# Tuning a nanobody against an ArsR family regulator

The target is a putative ArsR family transcriptional regulator from Mycobacteriales, possibly just one domain of it: MLHAAPTLDEQVDILKALADPVRLDLLRRIAAVDEMACTDLVDESHVSASTVSYHVKTLRTAGLVQVRKEGRNFHYTYRPETARALAAALNSLG

The starting binder is a 113-residue nanobody: QVQLQESGGGLVQPGGSLRLSCAASGTIIEYNYMGWYRQAPGKERELVASIWDEDFIEYAESVEGRFTISRDNVKNTLYLQMNSLKPEDTAMYYCRDEMTKSWGQGTQVTVSS

Structure prediction before any mutation:
Amino acid sequence: MLHAAPTLDEQVDILKALADPVRLDLLRRIAAVDEMACTDLVDESHVSASTVSYHVKTLRTAGLVQVRKEGRNFHYTYRPETARALAAALNSLG
Amino acid sequence: QVQLQESGGGLVQPGGSLRLSCAASGTIIEYNYMGWYRQAPGKERELVASIWDEDFIEYAESVEGRFTISRDNVKNTLYLQMNSLKPEDTAMYYCRDEMTKSWGQGTQVTVSS
């Protein structure tokens, strides 16, 4: 649950994270399920495992994805509250 | 093709220190989930430490507080600083890129008086 509006810097970081077609596609895939296994994401994304790892790090840093580690495996969950906070901030412009 | 080359192993007395290095090519360590493993004679290969970023660092219970995993993204090199070494740390140590499932050749660490 988001407890505070994102700062200007946080808004910019979210926008930058969304401004890549590969990264946005990965985010959409993560958001389409309750929890996305890293191996499943790599298999369906048609990019290398290293590319997936790089983009997910960017999404996590921006607060768009939460990461859970289970043994040697990563699992990703979409955080819709981050996108909703950005949308609210943009709507307040007028 | 991914290549991982470990170095820095050797013979050391109990209580001593070593720093292992894993130089990588064909992969970018900064992007990847990386690990150090070890295998003692007659035992299974076991995870020693892993890193994805500063928030996702794990250590085996047997080495926690004594070993530190780190990386130098400029040199594309993974490190394992091993302090307070014990005879039971004697093993072949391997670097692994968990994303590509690639292994290094290993470097021997021997702790004996």

The site has two parts. A helical stretch of the target presents A49, S50, S53, Y54, V56, K57, R60 and T61. Beside it, strands and a loop supply V67, K69, R72 and F74. The surface thus mixes positive charges with small polar groups and hydrophobic patches.

All structures and effects here come from computation, and none from experiment. Residues are numbered sequentially along each chain, without an antibody numbering scheme. Each mutant is built on the best design so far and compared with it.

## The target's strands and loop

The first mutation is F56→W in the binder's CDR2, where phenylalanine rests against the target's R60, V67 and K69. Here the change raises predicted binding, and the mutant becomes the best design so far. The tryptophan lies on target R60, V67 and F74, while binder D53 loses its salt bridge to R60. The broader ring may cover this patch better, though the contacts show more of a trade than a clear gain.

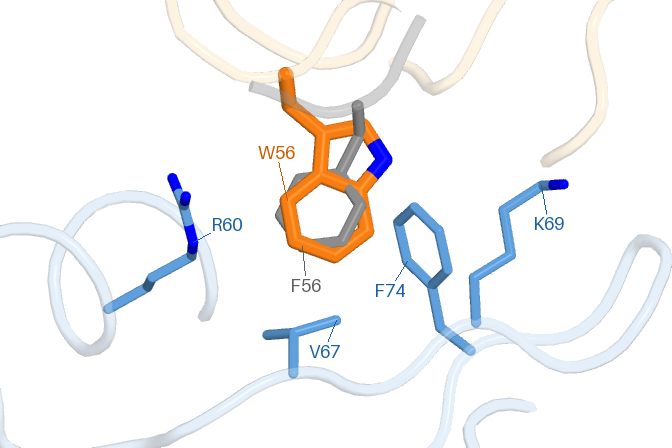
F56→W beside target R60, V67, K69 and F74, with the old side chain in gray, the new one in orange and target residues in blue. Each close-up shows one of several predicted models, with close polar atoms joined by dashes; a bond that most other predictions lack is treated as absent in the text.

In CDR1, Y33→K replaces a tyrosine that hydrogen-bonds to target K69 and packs against both K69 and F74. The computed result is much weaker binding, and the mutant has no reliable placement on the target. Lysine probably suits this spot poorly because it brings a positive charge toward K69 and cannot accept a hydrogen bond from it.

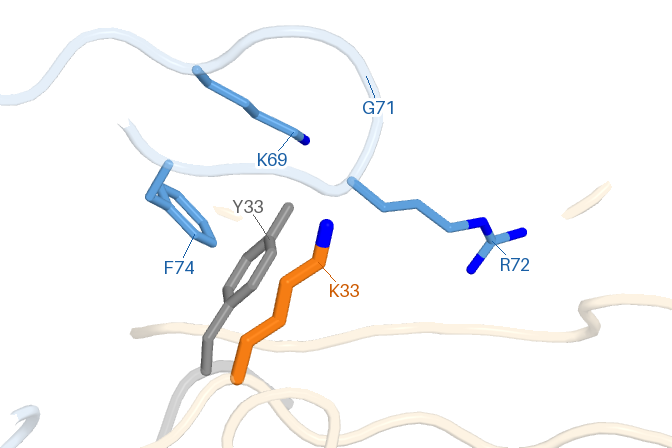
Y33→K with target K69, R72 and F74.

E98→T alters a CDR3 glutamate that only grazes target R72. What it produces in the model is far weaker binding, with no convincing bound arrangement. So light a contact hardly explains the loss. The negative charge may matter at a distance, or the glutamate may help shape CDR3.

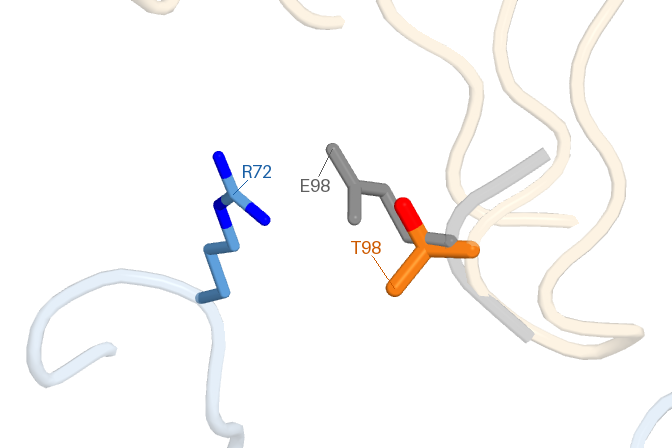
E98→T near target R72.

E98→W puts a large aromatic ring in place of that same glutamate at the edge of target R72. Predicted binding is again sharply down against the best design so far, and the docking is uncertain. Since a small polar residue and a bulky one both fare badly, losing the acid is a likelier cause than size.

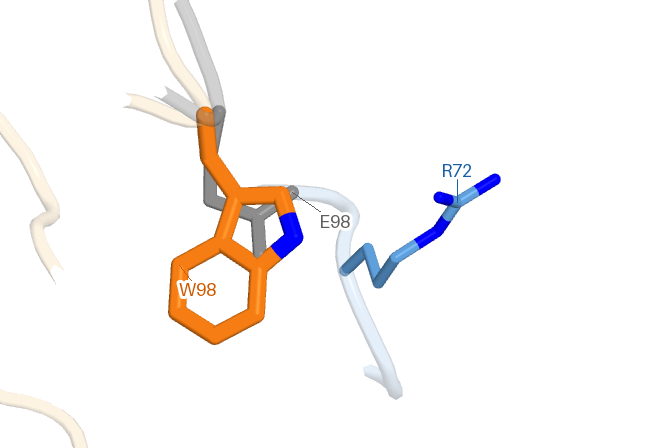
E98→W near target R72.

## Along the helix and its neighbors

The binder's D53, in CDR2, sits against target K57. D53→Y is predicted to leave the nanobody a much weaker binder, without a dependable model of the complex. Even with its salt bridge gone, the aspartate lies near the target's positive K57 and R60, where a neutral ring is presumably a poorer match.

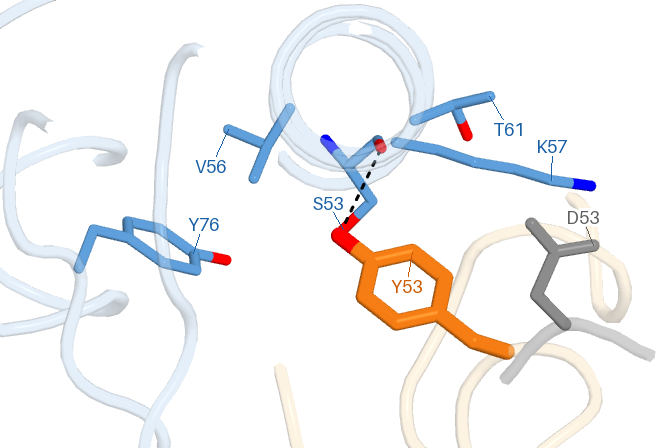
D53→Y with target S53, V56, K57 and T61.

Y31→E changes a CDR1 residue whose ring packs on target Y54 and whose backbone hydrogen-bonds to target S53. The predicted consequence is weakened binding, and the binder's position becomes uncertain. An acid might seem a natural choice with target K57 nearby, but it probably cannot replace the contact between two aromatic rings.

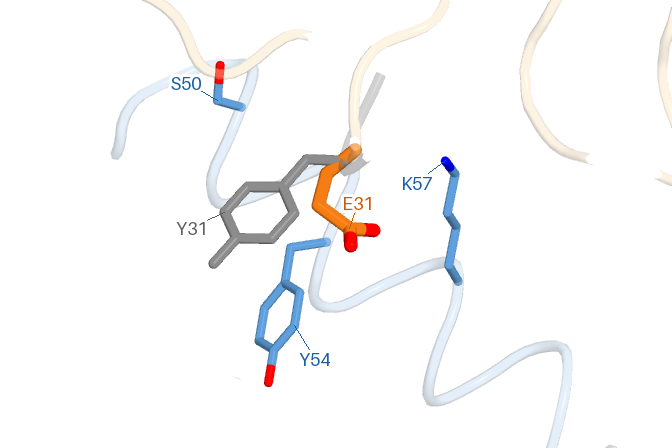
Y31→E with target S50, Y54 and K57.

Back beside the strands, Y33→F removes only the hydroxyl from the binder tyrosine that touches target K69 and F74. Here modelled binding falls, and no trustworthy complex emerges. Phenylalanine keeps the ring but cannot hydrogen-bond to K69, which suggests that a polar partner for that lysine matters at this position.

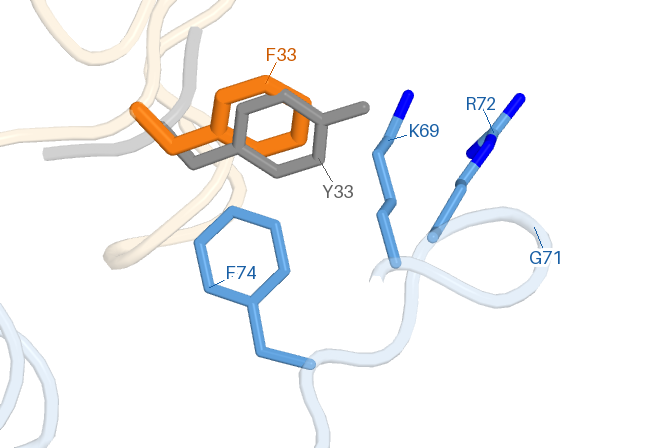
Y33→F with target K69, R72 and F74.

Y31→I swaps the binder's ring on target Y54 for a branched hydrocarbon. The calculation gives much weaker binding and no settled orientation. Hydrophobicity alone seems insufficient: isoleucine lacks the tyrosine's flat face and reach, and its branch near the backbone may also disturb the loop.

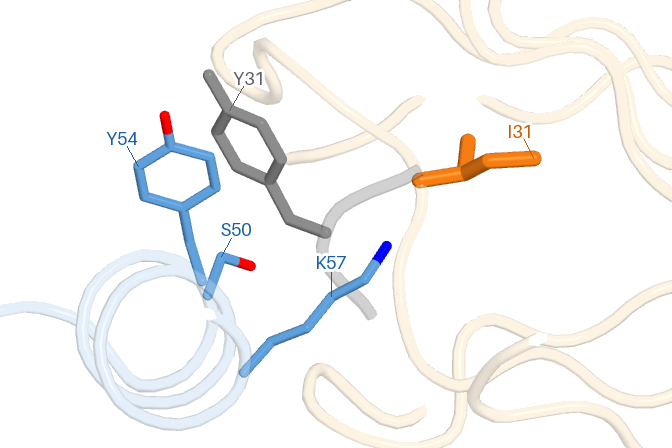
Y31→I with target S50, Y54 and K57.

## Around CDR3

T100→P replaces a binder threonine that just brushes target S50. It produces a large drop in predicted binding, and the model cannot place the mutant with confidence. There is little direct contact to lose, so the cause may lie in the backbone. Proline restricts its angles and removes an amide hydrogen, which could reshape the loop where binder M99 meets the target's helix.

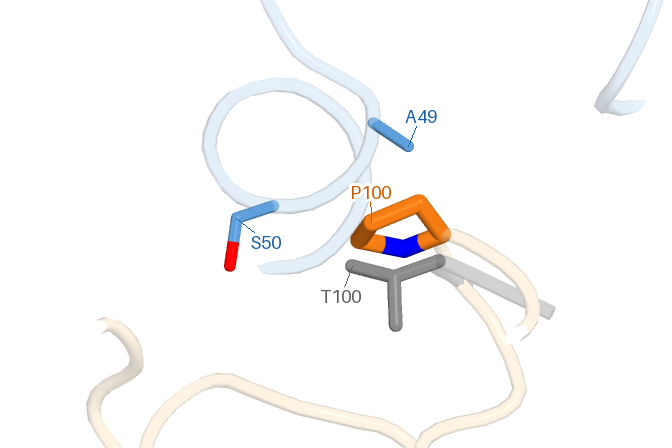
T100→P near target A49 and S50.

Next door, K101→E reverses the charge of a binder residue that makes no lasting contact with the target. Predicted binding is up, and this mutant takes over as the best design so far, carrying F56→W + K101→E.

The glutamate makes no lasting contact either, and binder E58 stops packing against target K69, so the contacts do not explain the gain. One possibility is that a more negative binder suits this positively charged site at longer range.

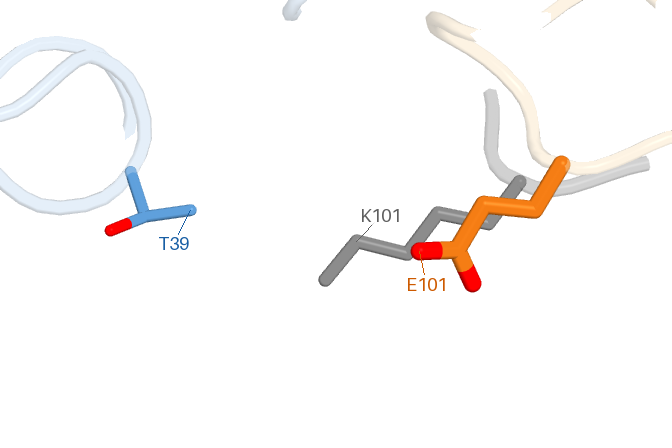
K101→E, shown with target T39.

## Facing K57, R60 and Y54

D53→N turns the binder aspartate against target K57 into its neutral amide. The mutant is expected to be a far weaker binder, and how it would sit is unclear. Asparagine is almost the same size as aspartate, so together with the tyrosine result this points to the negative charge as the feature that matters.

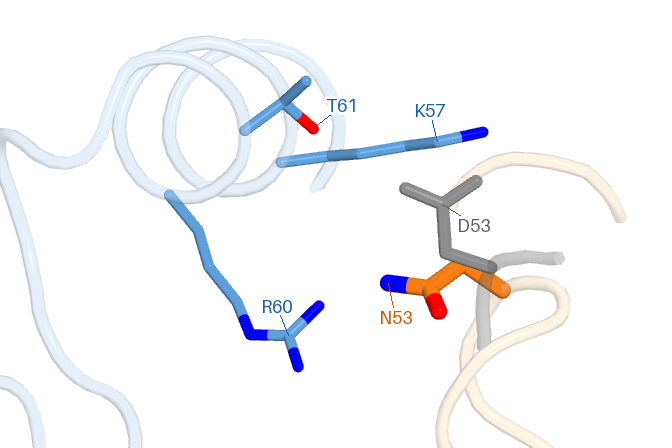
D53→N with target K57, R60 and T61.

The binder's D55, also in CDR2, forms a salt bridge with target R60. The computed consequence of D55→W is greatly weakened binding, with no well-defined complex. Tryptophan can stack on arginine, but here it apparently cannot make up for the lost pairing of charges.

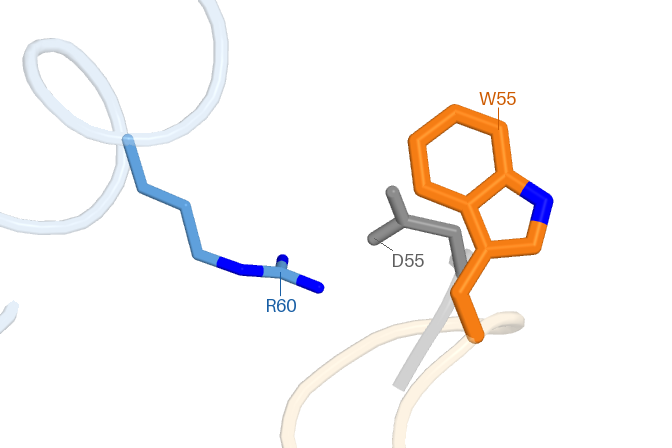
D55→W beside target R60.

Y31→D puts a short acid in place of the binder tyrosine lying on target Y54. Here predicted binding drops steeply, and the model finds no reliable fit. Like glutamate, aspartate offers no ring, and its shorter side chain probably covers even less of Y54.

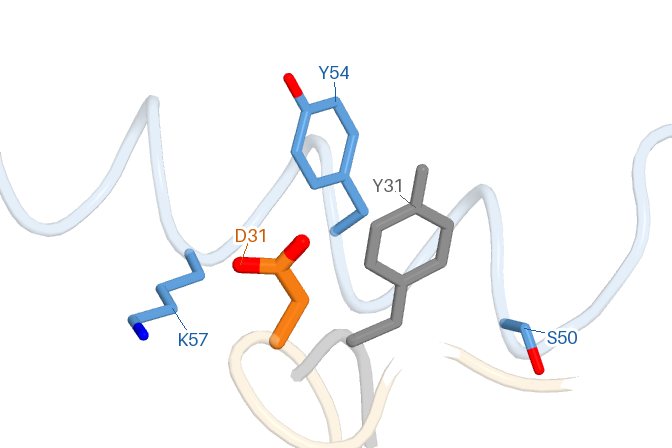
Y31→D with target S50, Y54 and K57.

## Between K69 and the helix

Y33→D brings the same short acid to the binder tyrosine that hydrogen-bonds to target K69 and leans on F74. Computed binding is tighter, and the mutation joins F56→W + K101→E in the best design so far.

The aspartate forms a salt bridge with K69 and still touches F74, and binder M99 now packs on F74 too. The substitutions here fit a simple reading: a positive charge is worst, a plain ring is poor, a hydroxyl helps and a negative charge is best. The smaller side chain may also make room for M99.

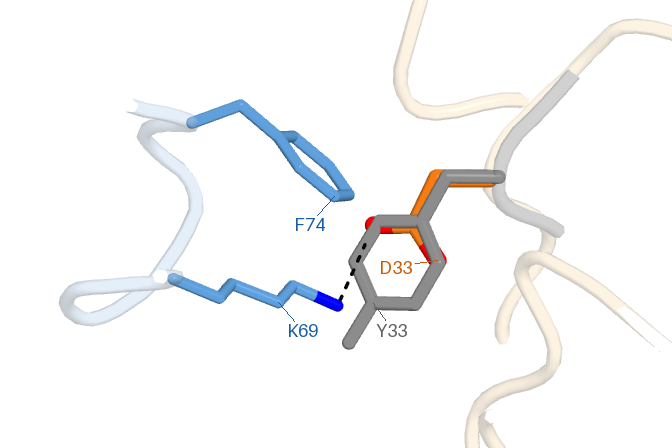
Y33→D with target K69 and F74.

Y31→R tries a long, positive side chain where the binder's tyrosine meets target Y54 and S53. What it produces is much weaker predicted binding. Arginine keeps both the packing on Y54 and the backbone hydrogen bond to S53, but binder M99 loses touch with target A49 and S53. The tyrosine may help seat the neighboring loop as well, and a positive charge near target K57 could add to the cost.

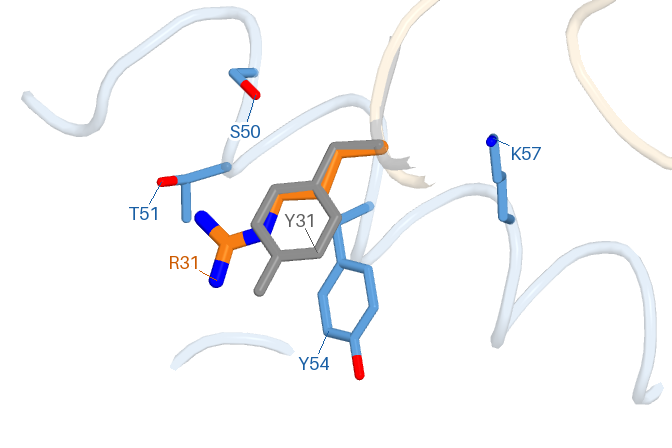
Y31→R with target S50, T51, Y54 and K57.

## CDR2 across R60 and K69

D55→W comes up again, now with aspartate at binder position 33, and once more replaces the salt bridge to target R60. Modelled binding is far below that of the best design so far. This time the contacts can be read: the tryptophan scarcely reaches R60, and binder D53 picks up a salt bridge to it. That substitute seems not to be enough, suggesting that the acid is needed at position 55 itself.

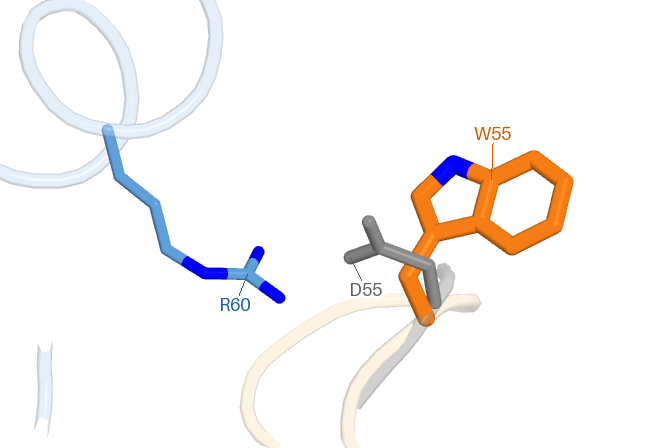
D55→W beside target R60, in the design carrying Y33→D.

E58→M replaces a binder glutamate that forms a salt bridge with target K69. The prediction leaves the mutant a much weaker binder. Methionine packs against K69, and the binder's framework Y37 gains a hydrogen bond to target R72. Neither appears to offset the missing charge, even with binder D33 available to pair with the lysine.

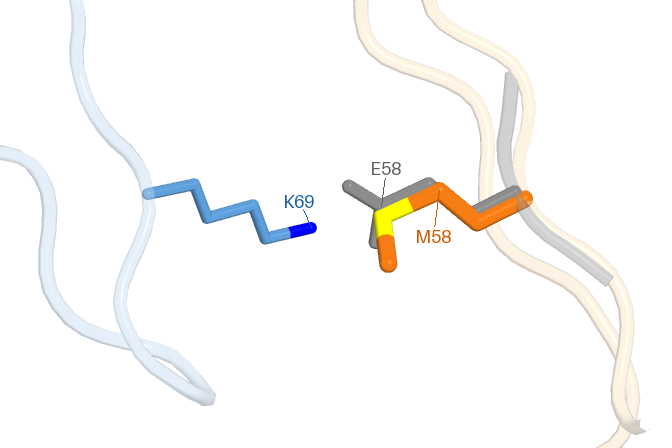
E58→M beside target K69.

W56→F restores the binder's original residue where tryptophan now rests on target R60, V67 and K69. The predicted consequence is roughly preserved binding, so the best design so far keeps W56. Phenylalanine touches the same residues, while binder S50 gains a hydrogen bond to target K69 and binder D53 regains its salt bridge to R60. These may compensate for the smaller ring, and tryptophan's earlier advantage seems to depend on the rest of the design.

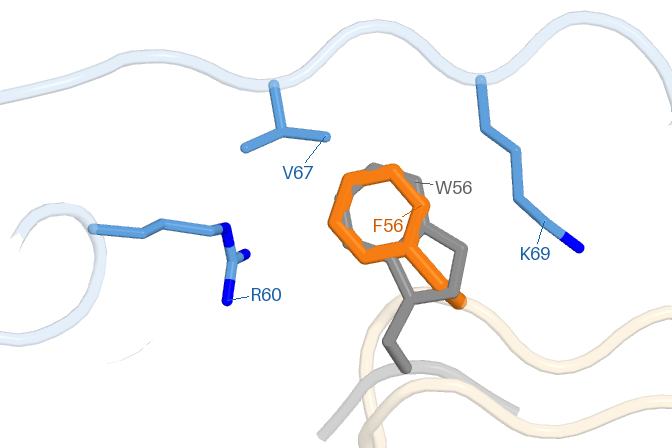
W56→F with target R60, V67 and K69.

## What this target wants

The best design overall carries Y33→D + F56→W + K101→E: QVQLQESGGGLVQPGGSLRLSCAASGTIIEYNDMGWYRQAPGKERELVASIWDEDWIEYAESVEGRFTISRDNVKNTLYLQMNSLKPEDTAMYYCRDEMTESWGQGTQVTVSS

It is predicted to bind much better than the starting nanobody, though the modelled interface is only moderately confident.

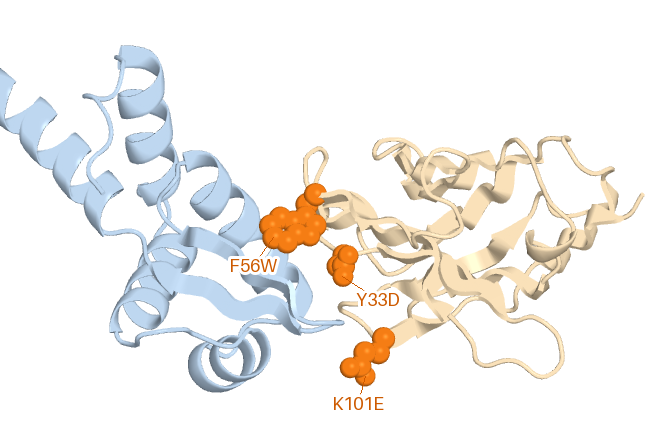
The final complex, with the target in pale blue, the binder in pale orange and the side chains that differ from the start as orange spheres.

The predictions favor acids facing the target's positive residues: binder D33 and E58 at K69, D55 at R60, and D53 near K57. They also favor glutamate at binder positions 98 and 101, although neither has a firm contact to explain it.

Among those charges, the modelled interface rests on aromatic and hydrophobic packing. Binder Y31 on target Y54 outperforms every replacement tried, though no other aromatic was tested. Position 56 takes either tryptophan or phenylalanine over target R60 and V67 in the final design. Binder W52 spans target V56, K57, R60, V67 and F74, M99 links the helix to F74, and E30 and N32 hydrogen-bond to the helix. Those four were never mutated, so their importance is inferred from the structure alone.

The predictions argue against neutralizing the binder's acids at 53, 55, 58 or 98, putting lysine or phenylalanine at 33, or introducing proline at 100. They also argue against adding acids indiscriminately: trading tyrosine for aspartate is favored opposite target K69, but is very costly opposite target Y54.